Researcher: The target is a magnesium transporter from Verrucomicrobiota, possibly just one domain: MPSLDHPEDRPHPFVYFIKIRNHSNERVCIQGRKWLVHEDATDDVIVVEGDGVVGQTPNLGPGEEFSYNSYHVTRGSGHAEGAFFGLTENGRRIVVRIPRFIMKLPEWA

The starting nanobody, numbered sequentially, is: QVQLQESGGGLVQAGGSLRLSCAASGSSVSRYEMGWYRQAPGKEREFVAGITIVGLTNYADSVKGRFTISRDNDTVYLQMNSLKPEDTAVYYCAAERSRGYGGFSDMDYWGQGTQVTVSS

Structure prediction before any mutation:
């Protein structure tokens, strides 16, 4: 996959802001994430996954929150959907799904 | 290949300031997400601050409002204000090749570290 060594093949950074709030009565630690990024112009789905969230593994008690911003580079407009993965304090695995969001290029571009 | 060299560490009184620098050299340095981590004795290395190839910044909650990461070409800075004794640690500069998304998940290169000691 030599074309994927060059971020300039997707020149449009879409910046996003995420807030993760623990609405449960358990302490949870967010340990990783996975995103599916869909581009309108192709059938391809870009998979983004990894450990942590912006270098951190937030440990959230009931009612606590963690916020961050990040980016995905794209060829054009599309949408993204994702999930966070974590553990409760007694070791039970959790998945927190994020509603999809739209990434739209400015029309004058 | 990227080489990282930290400078600017030292001894400072609580409430004081220090500015750490990280000189990065190698091919395609502009394509790297850059960050600062720290490790105090007996503790795990922890994320402090990161700056992406598109200029987005993120900070650990413990330093937010006091530390500022910035980038000027091949040099990354960490301005540390209102220093506290708990900020005492070895500070490491780190770099991760961007894959088109900011993550700070798997830093590829690390500096040797610079000691910051904050006296009470």
């Amino acid at each position: 996959m030599p074309s994927l060594d060059h971020p300039e093949d997707r020149p449009h950074p879409f910046v996003y802001f995420i807030k993760i709030r623990n609405h449960s009565n358990e302490r949870v630690c967010i340990q990783g994430r996975k995103w599916l990024v869909h581009e309108d112009a192709t059938d391809d789905v870009i998979v983004v996954e990894g450990d942590g969230v912006v270098g951190q593994t937030p440990n959230l008690g009931p009612g606590e929150e963690f916020s961050y911003n990040s980016y995905h580079v794209t060829r054009g407009s599309g949408h993204a959907e994702g999930a966070f993965f974590g553990l409760t304090e007694n070791g039970r695995r959790i998945v927190v799904r994020i509603p999809r969001f739209i990434m739209k290029l400015p029309e004058w571009a | 290949q990227v080489q990282l060299q930290e400078s600017g560490g030292g001894l400072v009184q609580a409430g004081g300031s220090l500015r750490l620098s990280c000189a990065a050299s190698g091919s395609s340095v502009s394509r790297y997400e850059m960050g600062w981590y720290r490790q105090a004795p007996g503790k795990e290395r922890e994320f402090v601050a990161g700056i992406t190839i598109v200029g987005l910044t993120n900070y650990a909650d413990s330093v937010k409002g006091r530390f500022t990461i910035s980038r000027d070409n091949d040099t990354v800075y960490l301005q540390m204000n209102s220093l506290k004794p708990e900020d005492t640690a070895v500070y490491y500069c780190a770099a991760e090749r961007s894959r088109g998304y900011g993550g700070f998940s798997d830093m590829d290169y690390w500096g040797q570290g610079t000691q910051v000691t904050v006296s009470s």

Modeller: All structures here are computed, so every effect on binding is a prediction rather than a measurement.

Researcher: In CDR3, take phenylalanine in place of Ser98, leucine in place of Gly102 and tyrosine in place of Ser105. The originals hydrogen-bond to target Tyr71, Ser70, and Arg33 plus Asp51, respectively. How does this design stack up?

Modeller: Far behind in predicted binding, so the start remains our reference. All three new residues touch the target, but the serines' bonds disappear, as does binder Gly103's backbone bond to target Gly55. Added bulk apparently fails to compensate.

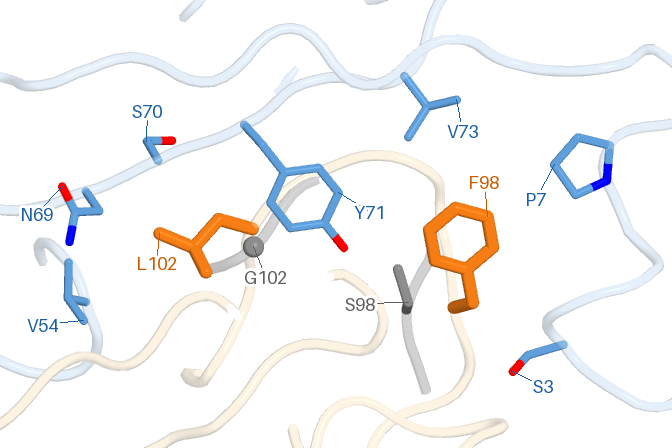
Leucine in place of Gly102 and phenylalanine in place of Ser98, with old side chains gray, new ones orange, and target residues, including Ser70 and Tyr71, blue. Only one of the repeated predictions is pictured each time, with dashes for its possible hydrogen bonds; a bond that most other predictions lack is treated as absent in the text.

Researcher: Next come aspartate in place of Leu56, histidine in place of Tyr59 and leucine in place of Gly100. Leu56 rests against target Val15 and Asn69 through Tyr71, Tyr59 grazes target Gln56, and Gly100 bonds to target Val73's backbone. Is binding firmer?

Modeller: No, it is predicted to be much weaker, and no reliable pose emerges. Putting a charge beside hydrophobic target Val15 might contribute.

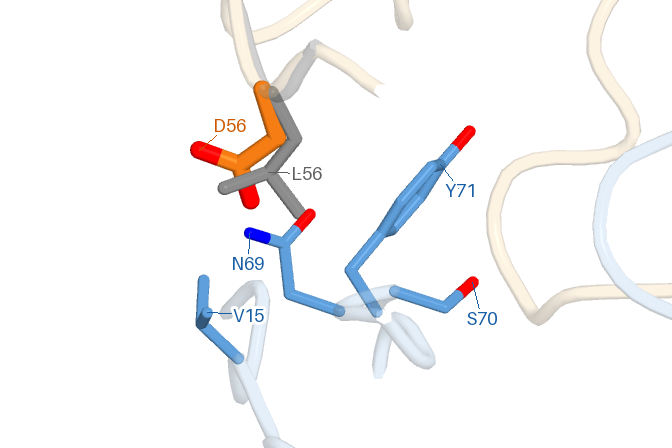
Aspartate in place of Leu56, overlaid on the reference pose near target Val15 and Tyr71.

Researcher: Consider arginine in place of Ser30, asparagine in place of Thr52 and tryptophan in place of Ser105. Ser30 has no stable contact, Thr52 touches target Tyr71, and Ser105 bonds to target Arg33 and Asp51. Does binding improve or worsen?

Modeller: It is predicted to improve, making this the reference. The pose shifts, with Trp105 lying against target Arg33, Trp35 and Val48 through Gly50. Asn52 keeps the old contact and Arg30 gains none, so the broad indole ring is a plausible contributor, though its effect isn't isolated.

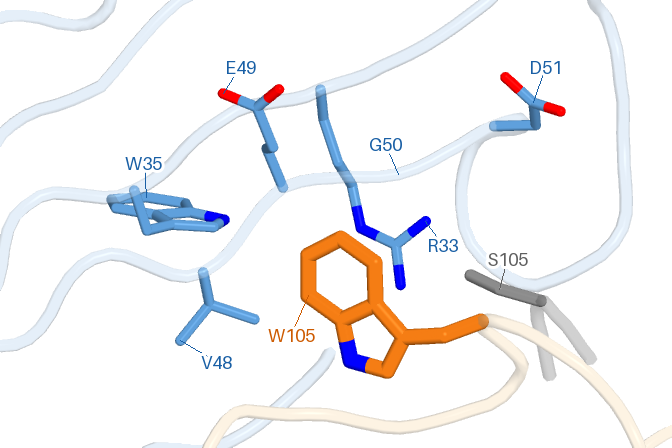
Tryptophan in place of Ser105, with target Arg33, Trp35 and Val48.

Researcher: Assume glutamine in place of Leu56, which touches target Val15, Asn69 and Ser70, and isoleucine in place of Arg99, which brushes target Val48. Is binding predicted to drop?

Modeller: Yes, sharply. Gln56 keeps those neighbours and adds a hydrogen bond, but Ile99 has no lasting contact and Trp105 leaves target Arg33, Trp35 and Val48. The lost packing may outweigh the new bond.

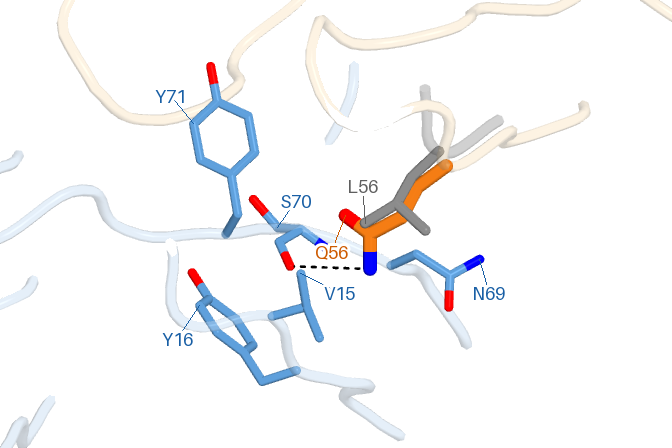
Glutamine in place of Leu56, with target Val15, Asn69 and Ser70.

Researcher: Characterise lysine in place of Arg97, which lacks stable contacts, with histidine in place of Gly102, whose backbone pairs with target Tyr71.

Modeller: Unfavourable: predicted binding suffers. His102 bonds to target Arg33 and Ser70, but the pose moves and binder Tyr101 loses target Val37 and Ile46. Accommodating the ring may displace its neighbour.

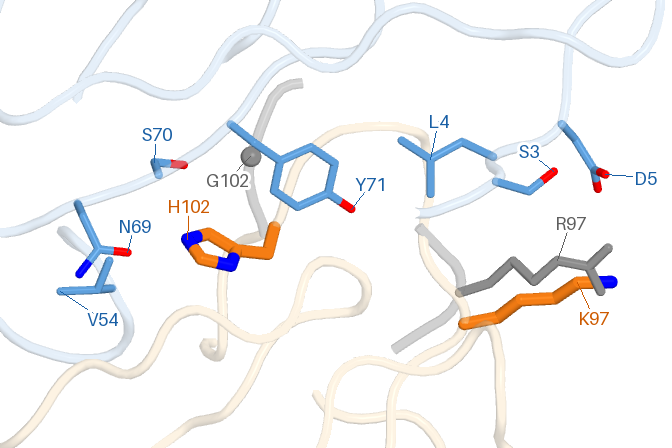
Histidine in place of Gly102 and lysine in place of Arg97, with target Leu4, Ser70 and Tyr71.

Researcher: Now take valine in place of Ile53, glutamine in place of Thr57 and serine in place of Trp105. These binder positions meet target Tyr71, Asn69 and the patch around Trp35, respectively. Where does this design stand?

Modeller: Behind the reference, as modelled. Val53 and Gln57 preserve their contacts, while Ser105 offers only a hydrogen bond to target Arg33. Losing tryptophan's broad surface is the likeliest cost.

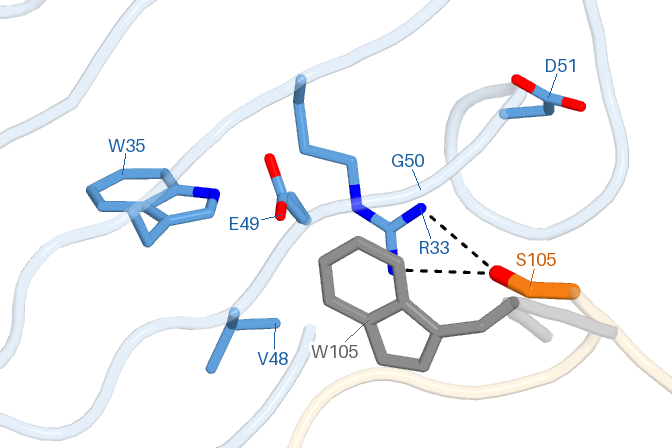
Serine in place of Trp105, with target Arg33, Trp35 and Val48.

Researcher: How about tryptophan in place of both Ser27 and Gly103, with tyrosine in place of Trp105? Ser27 has no regular partner, Gly103's backbone bonds to target Arg33, and Trp105 covers that same patch. How does it compare?

Modeller: It is predicted to fall far behind. Without a dependable pose, contacts can't explain why, though replacing glycine can restrict how a loop turns.

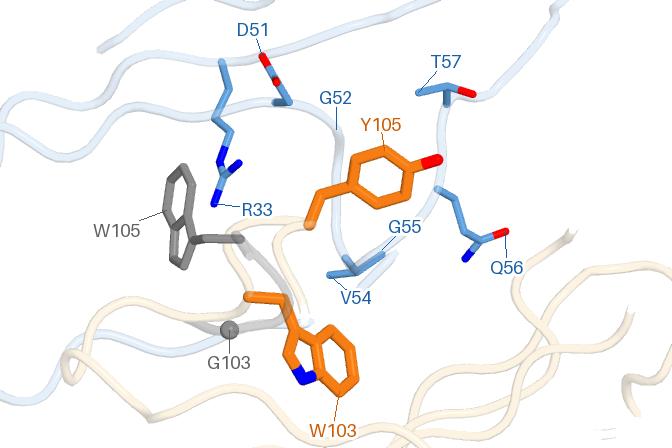
Tyrosine in place of Trp105 and tryptophan in place of Gly103, with target Arg33, Val54 and Gly55.

Researcher: Take aspartate in place of Glu33, proline in place of Ser98 and alanine in place of Tyr101. Glu33 and Ser98 hydrogen-bond to target Tyr71; Tyr101 contacts target Val37, Ile46, Val48 and His72. Is the target held more firmly?

Modeller: Yes, in the prediction, and all three mutations join the reference. In a shifted pose, Asp33 and Pro98's backbone bond to target Tyr71. Ala101 nestles against target Trp35 and Val48, its backbone bonding to target Arg33, Ser70 and Tyr71. A smaller side chain may let the loop approach more closely, while proline may steady it.

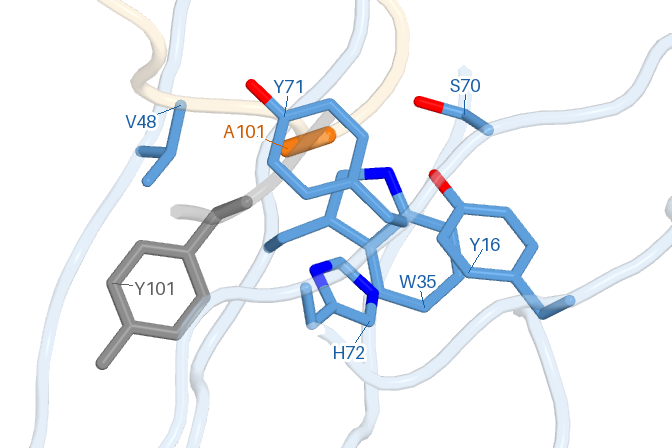
Alanine in place of Tyr101, with the old binder overlaid on the new pose near target Trp35, Val48 and Tyr71.

Researcher: Next are asparagine in place of Asp33, proline in place of Arg99 and arginine in place of Gly102. Asp33 bonds to target Tyr71, which Arg99 skims, and Gly102's backbone bonds to target Arg33, Val54 and Ser70. Better or worse?

Modeller: Computed binding is much worse. The binder shifts, Asn33 hardly reaches target Tyr71, and neither Pro99 nor Arg102 holds a contact. Arginine may be unwelcome beside positively charged target Arg33, though the other mutations could also unseat the loop.

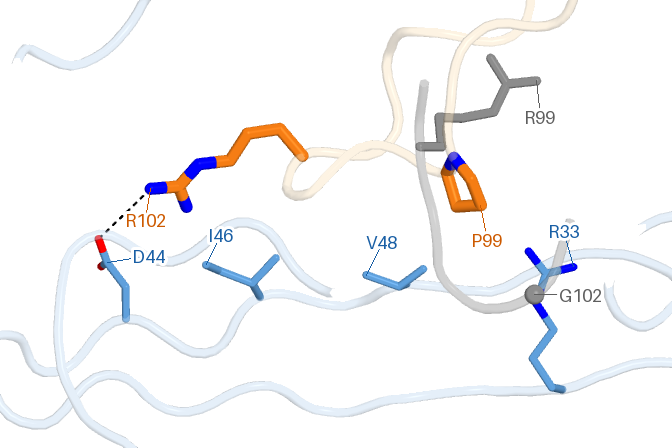
Arginine in place of Gly102 and proline in place of Arg99, with the old binder overlaid on the new pose near target Arg33 and Val48.

Researcher: Suppose the binder has proline in place of Thr57, which grazes target Asn69, and aspartate in place of Gly102, which makes those backbone bonds. Is binding expected to drop?

Modeller: No, it is expected to rise, and this becomes the reference. Pro57's backbone bonds to target Asn69. Asp102 hydrogen-bonds to target Tyr16, Trp35 and Tyr68 and lies against target Arg33 and Val53. A short carboxylate seems well suited to these donors and the nearby positive charge, although proline may share the credit.

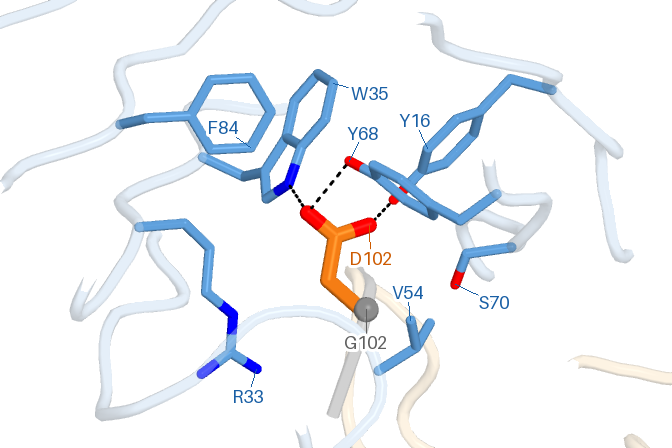
Aspartate in place of Gly102, with target Tyr16, Arg33, Trp35 and Tyr68.

Researcher: Describe the effect of glycine in place of Leu56, which contacts target Val15 and Asn69, and serine in place of Phe104, which leans on target Val54.

Modeller: Strongly unfavourable for predicted binding. Both replacements make only glancing contact, the pose shifts, and binder Pro98 and Gly100 lose their bonds to target Tyr71. The two hydrophobic side chains probably help seat the loops.

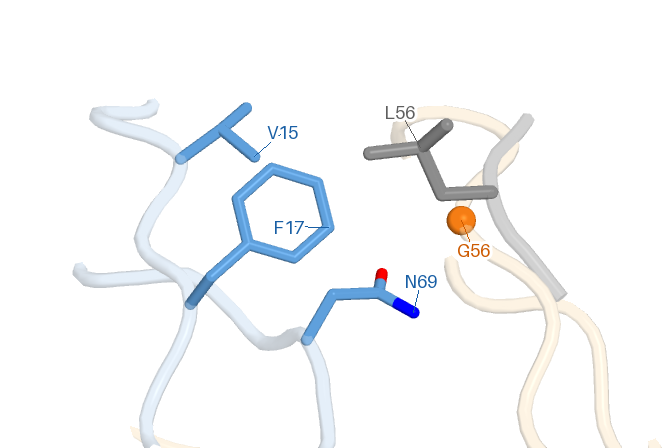
Glycine in place of Leu56, with target Val15, Phe17 and Asn69.

Researcher: Consider threonine in place of Pro98 and phenylalanine in place of both Ala101 and Asp102. Pro98 bonds to target Tyr71, Ala101 touches target Trp35 and Val48, and Asp102 engages the aromatic donors. Where does that stand?

Modeller: Far behind the reference, by prediction. Thr98 still bonds to target Tyr71, but the phenylalanines offer only packing, and binder Gly103 loses its backbone pairing. The rings seem to disrupt the loop's hydrogen-bond network.

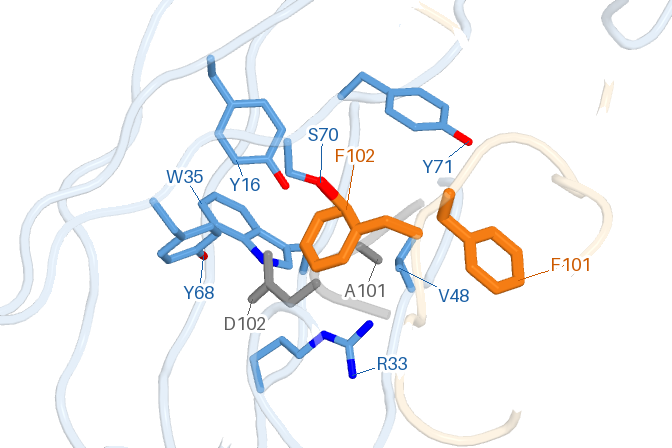
Phenylalanine in place of Asp102 and Ala101, with the old binder overlaid on the new pose near target Tyr16, Arg33 and Val48.

Researcher: Take methionine in place of Asn58, which hydrogen-bonds to target Asn69, and tyrosine in place of Ala101, whose backbone bonds to target Arg33 and Tyr71. How does it stack up?

Modeller: Modelled binding trails badly. Met58 touches target Val54 and Tyr68, and Tyr101 touches target Val48, but those bonds vanish, and Asp102 loses target Tyr16. Tyrosine fits the earlier loop at 101 but may crowd this one.

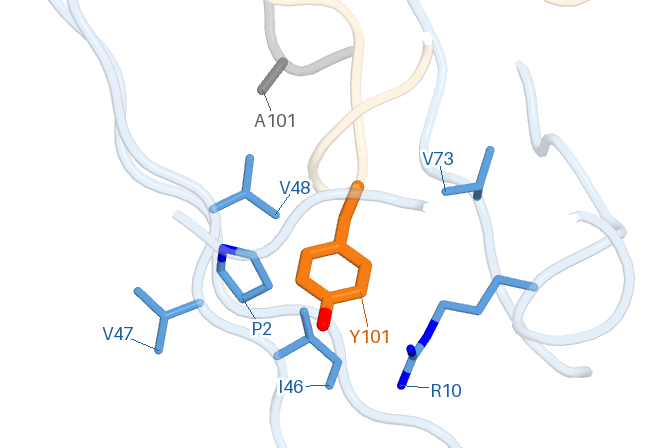
Tyrosine in place of Ala101, with the old binder overlaid on the new pose near target Ile46 and Val48.

Researcher: Now combine tyrosine in place of Ala101 with glutamine in place of both Gly103 and Trp105. Ala101 meets target Trp35, Gly103 pairs with target Val54 and Gly55, and Trp105 now covers target Asp51, Gly52 and Gly55 through Thr57. Is the grip firmer?

Modeller: No, it is predicted to be far looser. Tyr101 finds its earlier partners, but Gln103 moves to target Asn69 through Tyr71, Gln105 meets target Arg33, Gly52 and Val54, and binder Asn58 loses a bond to target Asn69. The loop may need glycine at 103 to keep its backbone pairing.

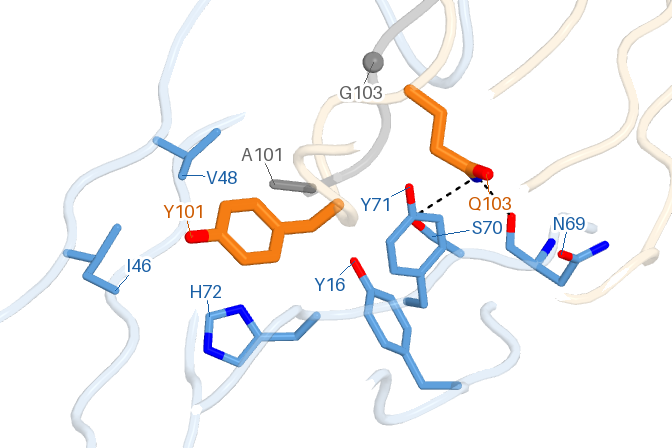
Tyrosine in place of Ala101 and glutamine in place of Gly103, with target Val48, Ser70 and Tyr71.

Researcher: Does threonine in place of Asp33, with asparagine in place of Arg99, help or hurt? Asp33 bonds to target Tyr71; Arg99 only brushes it and target Val73.

Modeller: It greatly hurts predicted binding. Both replacements scarcely reach the target, the pose shifts, and binder Pro98 and Gly100 also lose their bonds to target Tyr71. An acid at binder position 33 may help anchor that arrangement.

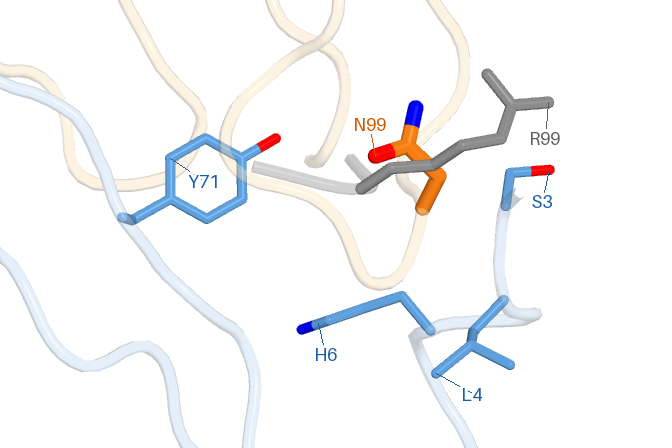
Asparagine in place of Arg99, with target Leu4 and Tyr71.

Researcher: Assume lysine in place of Pro98, valine in place of Ala101 and aspartate in place of Trp105. The originals contact target Tyr71, Trp35 and the loop around Gly55, respectively. Does predicted binding drop?

Modeller: Yes, it drops. Val101 keeps alanine's contacts and Asp105 forms a salt bridge with target Arg33, but Lys98 only grazes target Tyr71. The charge pair probably cannot repay that lost bond and tryptophan's packing.

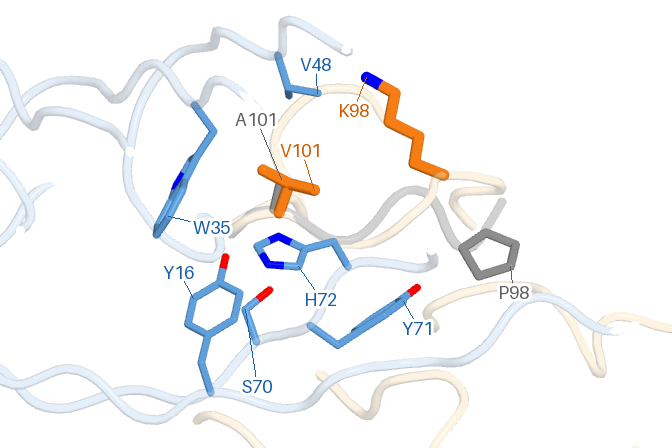
Valine in place of Ala101 and lysine in place of Pro98, with target Trp35, Val48 and Tyr71.

Researcher: Which design is best overall?

Modeller: The one carrying Arg30, Asp33, Asn52, Pro57, Pro98, Ala101, Asp102 and Trp105. Its interface is confidently modelled, and it is predicted to bind far better than the start: QVQLQESGGGLVQAGGSLRLSCAASGSSVRRYDMGWYRQAPGKEREFVAGINIVGLPNYADSVKGRFTISRDNDTVYLQMNSLKPEDTAVYYCAAERPRGADGFWDMDYWGQGTQVTVSS

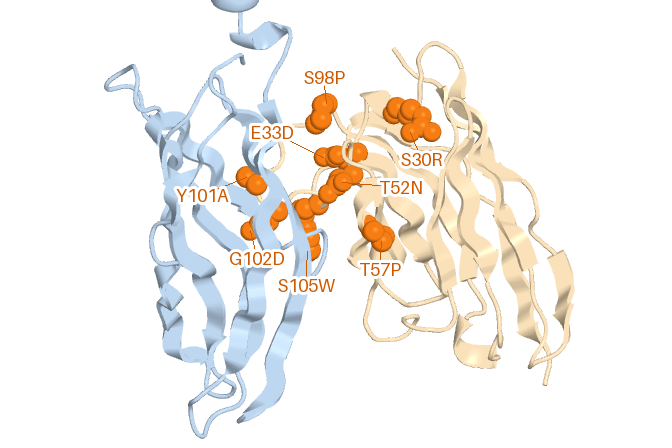
The final complex, with the target pale blue, the binder pale orange and mutated side chains as orange spheres.

Researcher: What does this target want from a binder?

Modeller: The mutations come in groups, so individual preferences are inferred. The predictions favour a CDR3 whose backbone lies close against the target: glycine at 100 and 103, a small residue at 101, and aspartate at 102 to accept hydrogen bonds from target Tyr16, Trp35 and Tyr68. Binder Asp33 and Pro98 hold target Tyr71, while binder Asn52, Pro57 and Asn58 bond to target Asn69. Hydrophobic support comes from Leu56 on target Val15, Phe104 on target Val54, and Trp105 across the adjoining target loop.

They disfavour bulky residues at 101 through 103, small or polar replacements for those hydrophobic supports, and removing the acid at binder position 33. Several designs gain a salt bridge to target Arg33 yet are predicted to bind worse, so it appears a poor trade for backbone bonds and packing.